Q: How does an antibody grip a site that mixes acidic side chains and an arginine with a tryptophan and other nonpolar groups? The target is a Rieske domain-containing protein from Myxococcota.

Target: MAPKKEVGRVSVAEVKEKGLVRLTHPPFDVLVAWSDGEVFAIEDACNHAGASLAEGWLEDDCVVCPMHAYVFELRTGKLQRPKGLCGDQRTYEAEIEGDEVVVYDTFSLVVG

Starting antibody Fv: VH: QITLKESGPTLVKPTQTLTLTCTFSGFSEPISRLSASWIRQPPGKALEWLASIPRRDKKFYNPSLKSRLTVTKDTSKNQVVLTMTNMDPVDTATYYCARLYFTWFSYWGQGTLVTVSS VL: DIQMTQSPSSLSTSVGDRVTITCRASQDINIFVAWYQQKPGKAPKLLIYDADTLQSGVASRFSGSGSGTDFTFTISSLQPEDVATYFCQQLVRLPFTFGQGTKLEIK

Predicted complex (target, then binder):
Amino acid sequence: MAPKKEVGRVSVAEVKEKGLVRLTHPPFDVLVAWSDGEVFAIEDACNHAGASLAEGWLEDDCVVCPMHAYVFELRTGKLQRPKGLCGDQRTYEAEIEGDEVVVYDTFSLVVG
Amino acid sequence: QITLKESGPTLVKPTQTLTLTCTFSGFSEPISRLSASWIRQPPGKALEWLASIPRRDKKFYNPSLKSRLTVTKDTSKNQVVLTMTNMDPVDTATYYCARLYFTWFSYWGQGTLVTVSS
Amino acid sequence: DIQMTQSPSSLSTSVGDRVTITCRASQDINIFVAWYQQKPGKAPKLLIYDADTLQSGVASRFSGSGSGTDFTFTISSLQPEDVATYFCQQLVRLPFTFGQGTKLEIK
């Protein structure tokens, strides 16, 4: 039961208004997305060419990358379009806690 | 039945501002949850994408025309509005609105011809 | 910007004939092309996206193929109601760009 690590937070109002919000977090920024009353968090840099997914747009619980139109499913990070040309986006846990969306890193490598 | 209908002036004088409205009908979702675009076709030329407004406030514009274009949604009327400033005779074209789905245009209006002349 | 070059610019053929229209992209666009039909006085209609995927409700005589830079749109057996202008669109990046269109007539 290792405690999950908070990556960052953003107001629910902001995420609802913008739909896509970039959270700065070294070493990799996180996209926070709002779709149909649900929040999601995935790695912001598109695995194809590194464009910010927060600069793209939402469609059907997916994000469309603005550079080459690669489509990633928000829930799983899986590349939907085109298949097999790059890896899936890493996902994070996002939870609504009061008036904020709190993002947690649930994948930690501990070098022992 | 799903339809998109463009409305606005058909004749505009040079330097005036064009305002076009697109009304979405028959979709199971309101315009606030749909992505819309404006596309034009000058006589005898290829279609030219002008602007897109996805379900949220982020807007995308053709870089060659960005300083002249504004796209907005009026969710209370289920409409998308295009404003284009400083019209010139070269802007004479048929103007279409369309529903953007991912990166293609799944539904189009019939278009409205806008003529720019004195 | 990605240029889409379409050929031929017009085509006249007979009912029942196979029709082929091509579209070439100025750079590799993978499979990311769509094809549209526009009948005179009517709104454009999406037929195909992602090179070969038929839009729901579109007749099976329409098909597409290709990848990279060269794409083909085919009508396997031309029908009278297929008189229209057909055009392609690249689906990869902004600004979205279109082919000049192919006017298809019967005779």
């Amino acid at each position: 039961m290792a405690p999950k690590k908070e990556v960052g937070r953003v107001s629910v109002a902001e995420v609802k208004e913008k739909g896509l919000v970039r959270l700065t977090h070294p070493p990799f920024d996180v996209l926070v997305a709002w779709s149909d009353g649900e929040v999601f968090a995935i790695e912001d840099a598109c695995n194809h060419a590194g464009a910010s997914l927060a600069e793209g747009w939402l469609e059907d619980d997916c994000v469309v990358c603005p550079m080459h139109a690669y489509v990633f499913e928000l829930r799983t990070g899986k590349l939907q379009r085109p298949k097999g040309l790059c890896g899936d986006q890493r996902t994070y846990e996002a939870e609504i806690e009061g008036d904020e969306v709190v993002v947690y890193d649930t994948f930690s490598l501990v070098v022992g | 039945q799903i339809t998109l209908k463009e409305s606005g002036p058909t004749l505009v004088k040079p330097t005036q501002t064009l305002t076009l409205t697109c009304t979405f009908s028959g979709f199971s979702e309101p315009i606030s949850r749909l992505s819309a675009s404006w596309i034009r076709q000058p006589p005898g030329k290829a279609l030219e994408w002008l602007a897109s407004i996805p379900r949220r406030d982020k807007k995308f514009y053709n870089p060659s025309l960005k300083s002249r274009l504004t796209v907005t949604k009026d969710t209370s009327k289920n409409q998308v509005v295009l404003t284009m400033t400083n019209m010139d005779p070269v802007d004479t074209a048929t103007y279409y609105c369309a529903r953007l789905y991912f990166t293609w245009f799944s539904y189009w209006g019939q278009g409205t011809l806008v003529t720019v002349s004195s | 910007d990605i240029q889409m070059t379409q050929s031929p610019s017009s085509l006249s053929t007979s009912v029942g004939d196979r029709v082929t229209i091509t579209c070439r992209a100025s750079q590799d666009i993978n499979i990311f092309v769509a094809w549209y039909q526009q009948k005179p006085g009517k709104a454009p209609k999406l037929l195909i996206y992602d090179a070969d995927t038929l839009q729901s409700g579109v007749a099976s005589r329409f098909s597409g193929s290709g990848s990279g830079t060269d794409f083909t749109f085919t009508i396997s057996s031309l029908q009278p109601e297929d008189v229209a202008t057909y055009f392609c669109q690249q689906l990869v990046r902004l600004p979205f760009t279109f082919g000049q269109g192919t006017k298809l007539e019967i005779k």

A: It has to complement both kinds of charge while covering the nonpolar surface. All structures and outcomes here are computed, and none comes from measurement. Antibody residues are marked heavy or light and numbered sequentially along each chain.

Q: What comes of alanine in place of heavy Pro54, asparagine in place of heavy Asp57 and alanine in place of light Leu91?

A: This design is predicted to improve binding over the start and becomes the reference, on which further swaps are made and judged. Heavy Ala54 rests on target Trp57 as proline did, and the other two positions make little contact before or after. Heavy Lys58 trades its salt bridge with target Glu55 for a hydrogen bond to the target's Gly56 backbone, and heavy Arg55 loses its bridge to target Asp36. These contacts do not explain the gain.

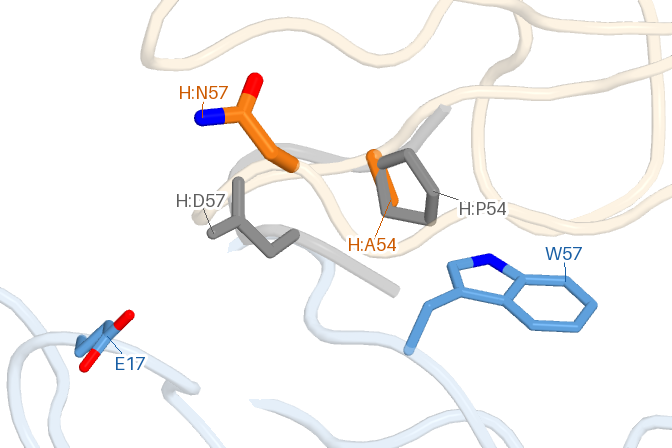
Alanine in place of heavy Pro54 and asparagine in place of heavy Asp57, with old side chains gray, new ones orange and target Glu17 and Trp57 blue. Throughout, dashed lines are the polar contacts of just the one model drawn; the description keeps to bonds found in a majority of the models.

Q: And aspartate in place of heavy Arg99, tyrosine in place of light Phe32 and isoleucine in place of light Val92?

A: A large predicted loss. Both light positions keep their contacts, while heavy 99 loses its glancing touch on target Glu59. An acid near that glutamate may be repelled, but the swap is not isolated.

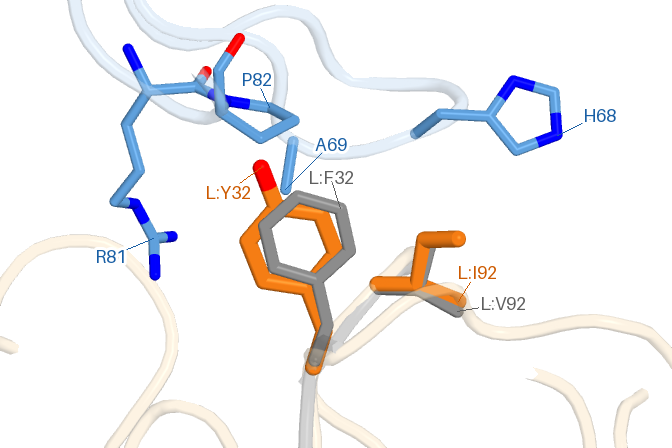
Tyrosine in place of light Phe32 and isoleucine in place of light Val92, with target His68, Ala69, Arg81 and Pro82.

Q: What about lysine in place of heavy Phe102?

A: It is predicted to weaken binding greatly. The phenylalanine lies against target Glu59, Val64 and Val71 and makes backbone hydrogen bonds with target Trp57 and Glu59. With lysine, the antibody cannot be placed reliably, perhaps because a flexible, charged chain covers this patch poorly.

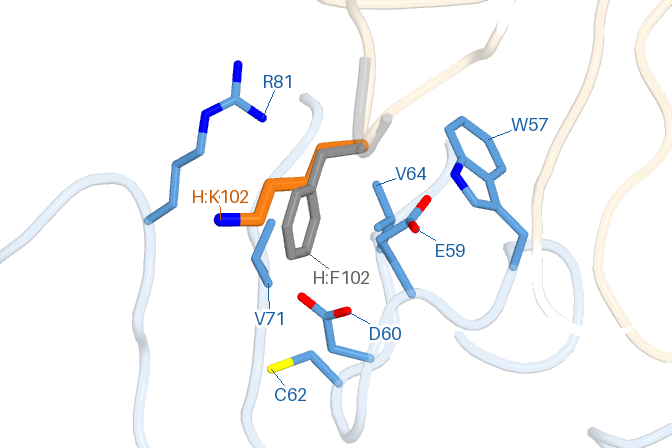
Lysine in place of heavy Phe102, with target Trp57, Glu59, Val64 and Val71.

Q: Suppose there is phenylalanine in place of heavy Tyr101, glutamate in place of light Phe32 and serine in place of light Val92?

A: That design is far less likely to bind, by the model. Without its hydroxyl, heavy 101 loses the hydrogen bond and packing with target Asp60. Light 32 lets go of target Arg81, and light 92 of target His68. Any of these could contribute.

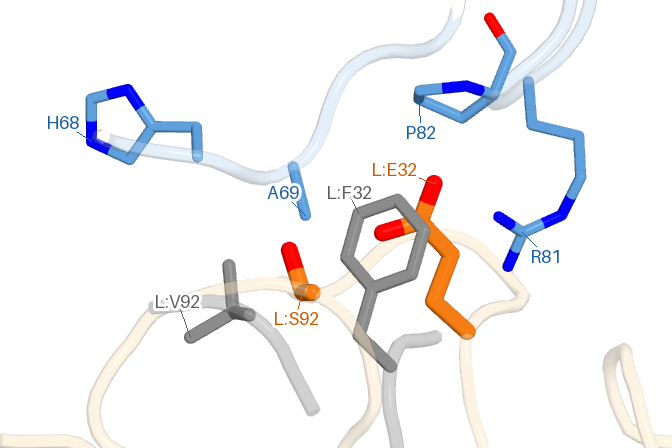
Glutamate in place of light Phe32 and serine in place of light Val92, with target His68, Ala69, Arg81 and Pro82.

Q: How about glutamine in place of heavy Lys58, phenylalanine in place of light Asp50 and leucine in place of light Val92?

A: Together they are predicted to impair binding severely. In the reference, heavy Lys58 hydrogen-bonds to the target backbone at Ala54 and Gly56, light Asp50 pairs with target Arg81, and light Val92 touches target His68. Phenylalanine cannot form a salt bridge, but the new complex is too uncertain to show the cause.

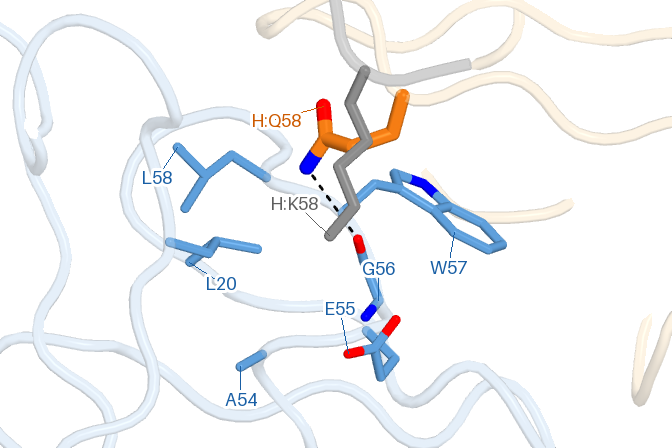
Glutamine in place of heavy Lys58, with target Ala54, Glu55 and Gly56.

Q: What does arginine in place of light Phe96 do?

A: It is predicted to weaken binding. The ring sits against target Trp57, which arginine only grazes, and the backbone hydrogen bond between light Val92 and target Ala69 disappears. A charge may be hard to accommodate here.

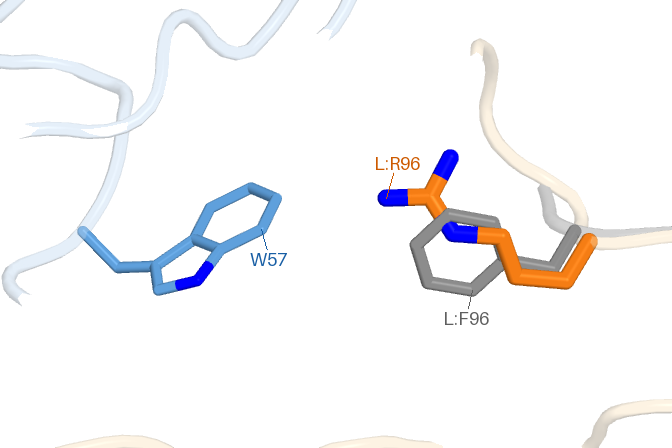
Arginine in place of light Phe96, with target Trp57.

Q: And leucine in place of heavy Phe102, tyrosine in place of light Asp50 and glycine in place of light Ala91?

A: The predicted loss is large, and no dependable structure emerges. The design removes both the ring on the target's valines and the acid paired with target Arg81, whereas light Ala91 has little contact to lose. Their effects cannot be separated.

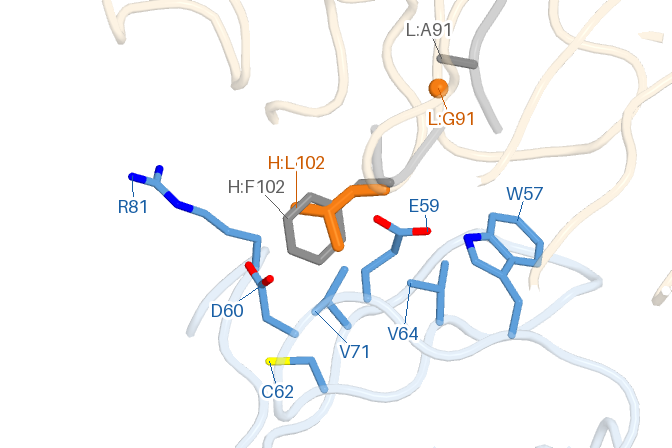
Leucine in place of heavy Phe102 and glycine in place of light Ala91, with target Trp57, Val64, Val71 and Arg81.

Q: What happens with arginine in place of heavy Phe102?

A: Predicted binding is about unchanged, and the reference keeps phenylalanine. Arginine preserves the backbone hydrogen bonds and the contact with target Val71, though not the packing against target Glu59 and Val64. Elsewhere, contacts form with target Trp57, Met67 and Ala69. Since lysine is also positive, charge alone cannot explain its loss; arginine's flat guanidinium may stand in better for a ring.

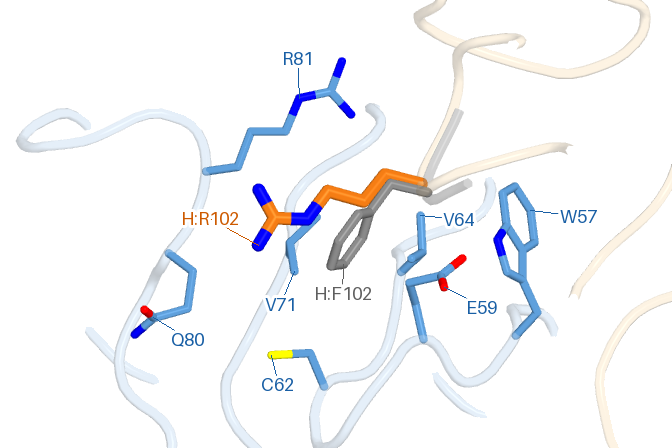
Arginine in place of heavy Phe102, with target Trp57, Glu59, Val64 and Val71.

Q: And glutamate in place of light Phe32, by itself?

A: That is predicted to impair binding. The ring covers target Arg81 and Pro82, which glutamate hardly reaches. That arginine also loses its hydrogen bond with heavy Thr103 and its packing with light Asp50. A broad surface seems more useful here than an opposite charge.

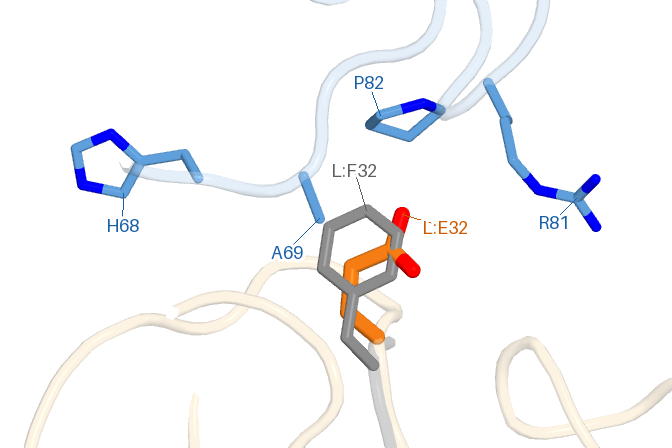
Glutamate in place of light Phe32, with target Arg81 and Pro82.

Q: How does histidine in place of heavy Lys58 fare?

A: It gives a predicted loss. Lysine bonds to the target backbone at Ala54 and Gly56 and lies along target Glu55. Histidine turns instead to the target's Lys18 backbone and Leu20, apparently a poorer arrangement for this shorter, mostly neutral side chain.

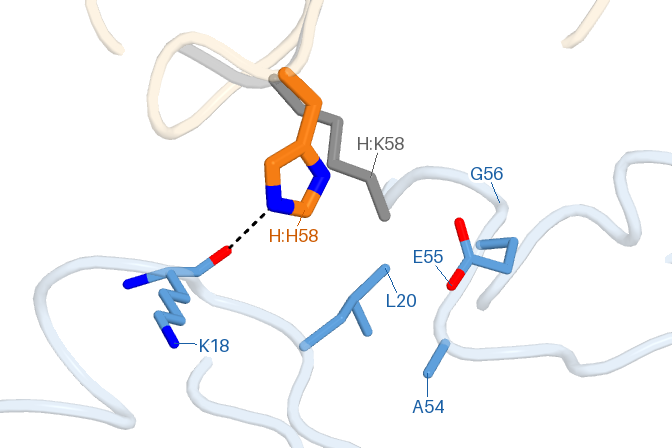
Histidine in place of heavy Lys58, with target Lys18, Leu20, Ala54, Glu55 and Gly56.

Q: What of valine in place of heavy Phe60, isoleucine in place of heavy Phe102 and alanine in place of light Asp50?

A: By the model, this design is much less likely to bind. It gives up a ring on target Trp57, another on the target's valines and the charge facing target Arg81. Its placement is unreliable, so no single swap can be blamed.

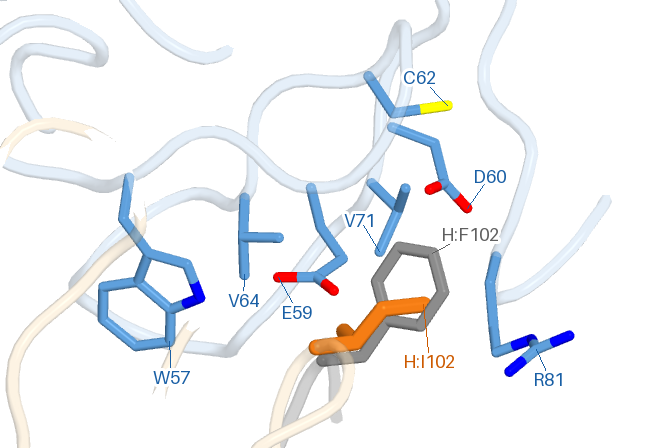
Isoleucine in place of heavy Phe102, with target Trp57, Val64 and Val71.

Q: And glutamine in place of heavy Arg33, with arginine in place of both heavy Tyr101 and light Asp50?

A: These are predicted to weaken binding sharply, leaving the new contacts uncertain. The old residues engage target Asp36, Asp60 and Arg81, respectively. Two salt-bridge partners are gone, and light Arg50 might repel target Arg81.

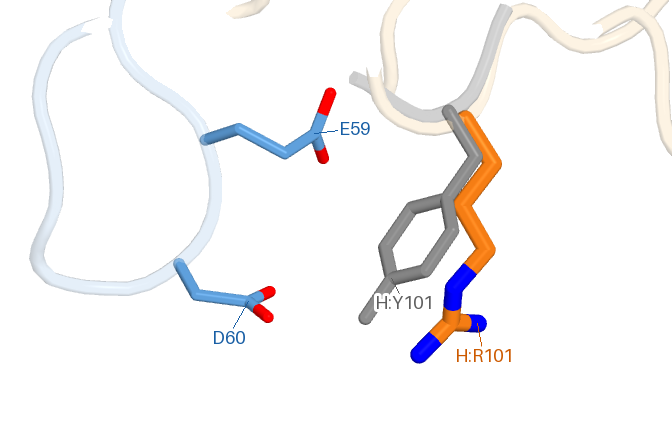
Arginine in place of heavy Tyr101, overlaid on the reference pose, with target Glu59 and Asp60.

Q: What follows from leucine in place of heavy Lys58, lysine in place of heavy Phe102 and methionine in place of light Phe96?

A: A large predicted loss, with no trustworthy complex. Leucine cannot make heavy Lys58's side-chain hydrogen bonds, and the rings against target Val71 and Trp57 are removed. Lysine at heavy 102 is very costly alone and may be explanation enough.

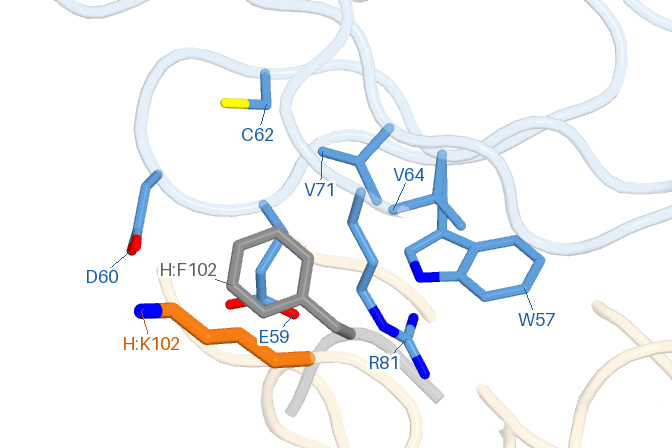
Lysine in place of heavy Phe102, overlaid on the reference pose, with target Trp57, Val64 and Val71.

Q: And arginine in place of heavy Tyr101, by itself?

A: It is predicted to strengthen binding, and this design becomes the reference. Tyrosine touches target Glu59 and Asp60 and hydrogen-bonds to the latter; arginine forms salt bridges with both. Heavy Arg55 also regains target Asp36 and reaches target Ser35 and Leu58, although some packing on target Glu55 and Val64 goes. Matching the acidic pair probably drives the gain, which suggests that the earlier loss with this arginine arose from its accompanying swaps.

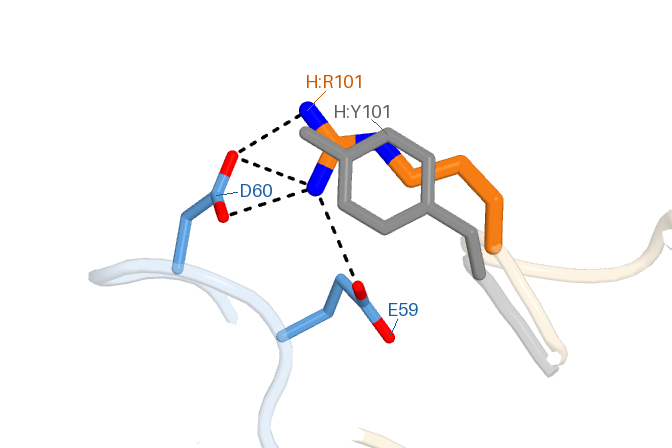
Arginine in place of heavy Tyr101, with target Glu59 and Asp60.

Q: What about aspartate in place of heavy Trp104?

A: It is predicted to impair binding greatly. Tryptophan lies against target Arg81, which aspartate scarcely meets, and light Ile31 loses contact with target Pro82. An aromatic face can attract a cation, and a short acid seems unable to replace it here.

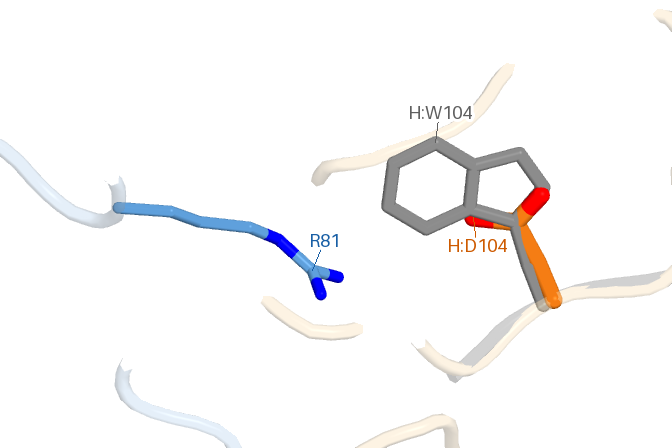
Aspartate in place of heavy Trp104, with target Arg81.

Q: And tyrosine in place of heavy Arg56, serine in place of light Val92 and isoleucine in place of light Arg93?

A: A predicted gain, so all three enter the reference. Heavy Tyr56 drops a hydrogen bond to the target's Lys16 backbone, keeps target Lys18 and Gly19, and adds packing on target Trp34 and Leu58. Light Ser92 loses its hold on target His68 and Ala69. Light Ile93 rests on target His68, replacing hydrogen bonds to that residue and target Met67. Light Phe96 also leaves target Trp57. The new nonpolar contacts may outweigh the losses, but no one swap can take the credit.

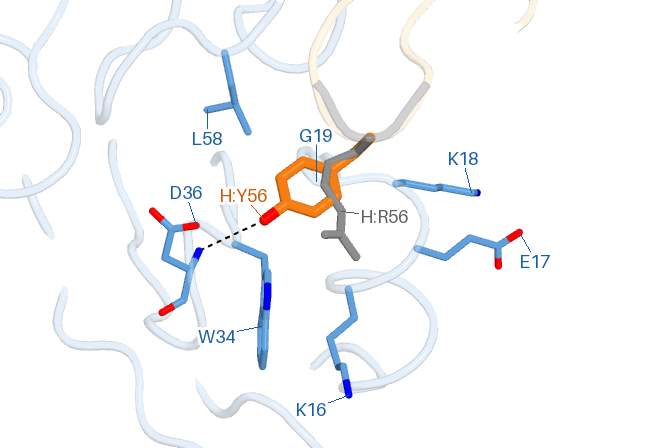
Tyrosine in place of heavy Arg56, with target Lys18, Gly19, Trp34 and Leu58.

Q: Which design ranks highest overall?

A: This one, which is far more likely to bind than the start, by the model, and has a confidently predicted interface. It carries heavy Ala54, Tyr56, Asn57 and Arg101, with light Ala91, Ser92 and Ile93.

Its sequence: VH: QITLKESGPTLVKPTQTLTLTCTFSGFSEPISRLSASWIRQPPGKALEWLASIARYNKKFYNPSLKSRLTVTKDTSKNQVVLTMTNMDPVDTATYYCARLRFTWFSYWGQGTLVTVSS VL: DIQMTQSPSSLSTSVGDRVTITCRASQDINIFVAWYQQKPGKAPKLLIYDADTLQSGVASRFSGSGSGTDFTFTISSLQPEDVATYFCQQASILPFTFGQGTKLEIK

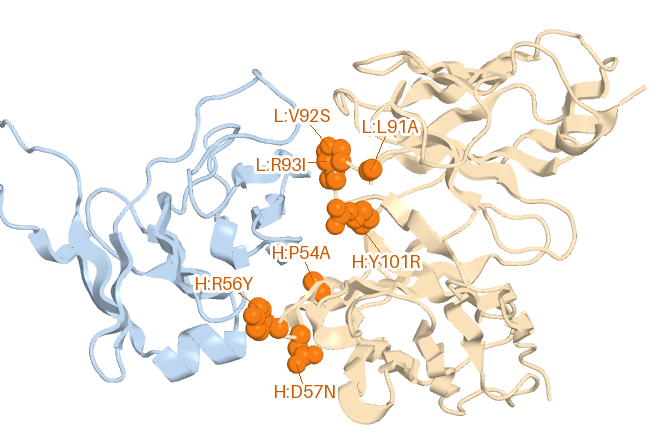
The whole final complex, with the target pale blue, the antibody pale orange and side chains that differ from the start as orange spheres.

Q: So what does this target want from a binder?

A: The predictions favor positive charge facing its acids, most clearly arginine at heavy 101 against target Glu59 and Asp60. Heavy Arg33, Arg55 and Arg99 add salt bridges, and heavy Lys58 bonds to the target backbone. Around target Arg81 they favor aromatic rings at heavy 104 and light 32, and probably light Asp50, which is never swapped alone. Heavy 102 appears to need a flat group against target Val71, either phenylalanine or arginine. Heavy Ala54, Phe60 and Thr103 cover target Trp57, while heavy Tyr56 and light Ile93 are supported only as part of a group.

The predictions argue against lysine at heavy 102, histidine at heavy 58, arginine at light 96, and acids in place of the rings around target Arg81.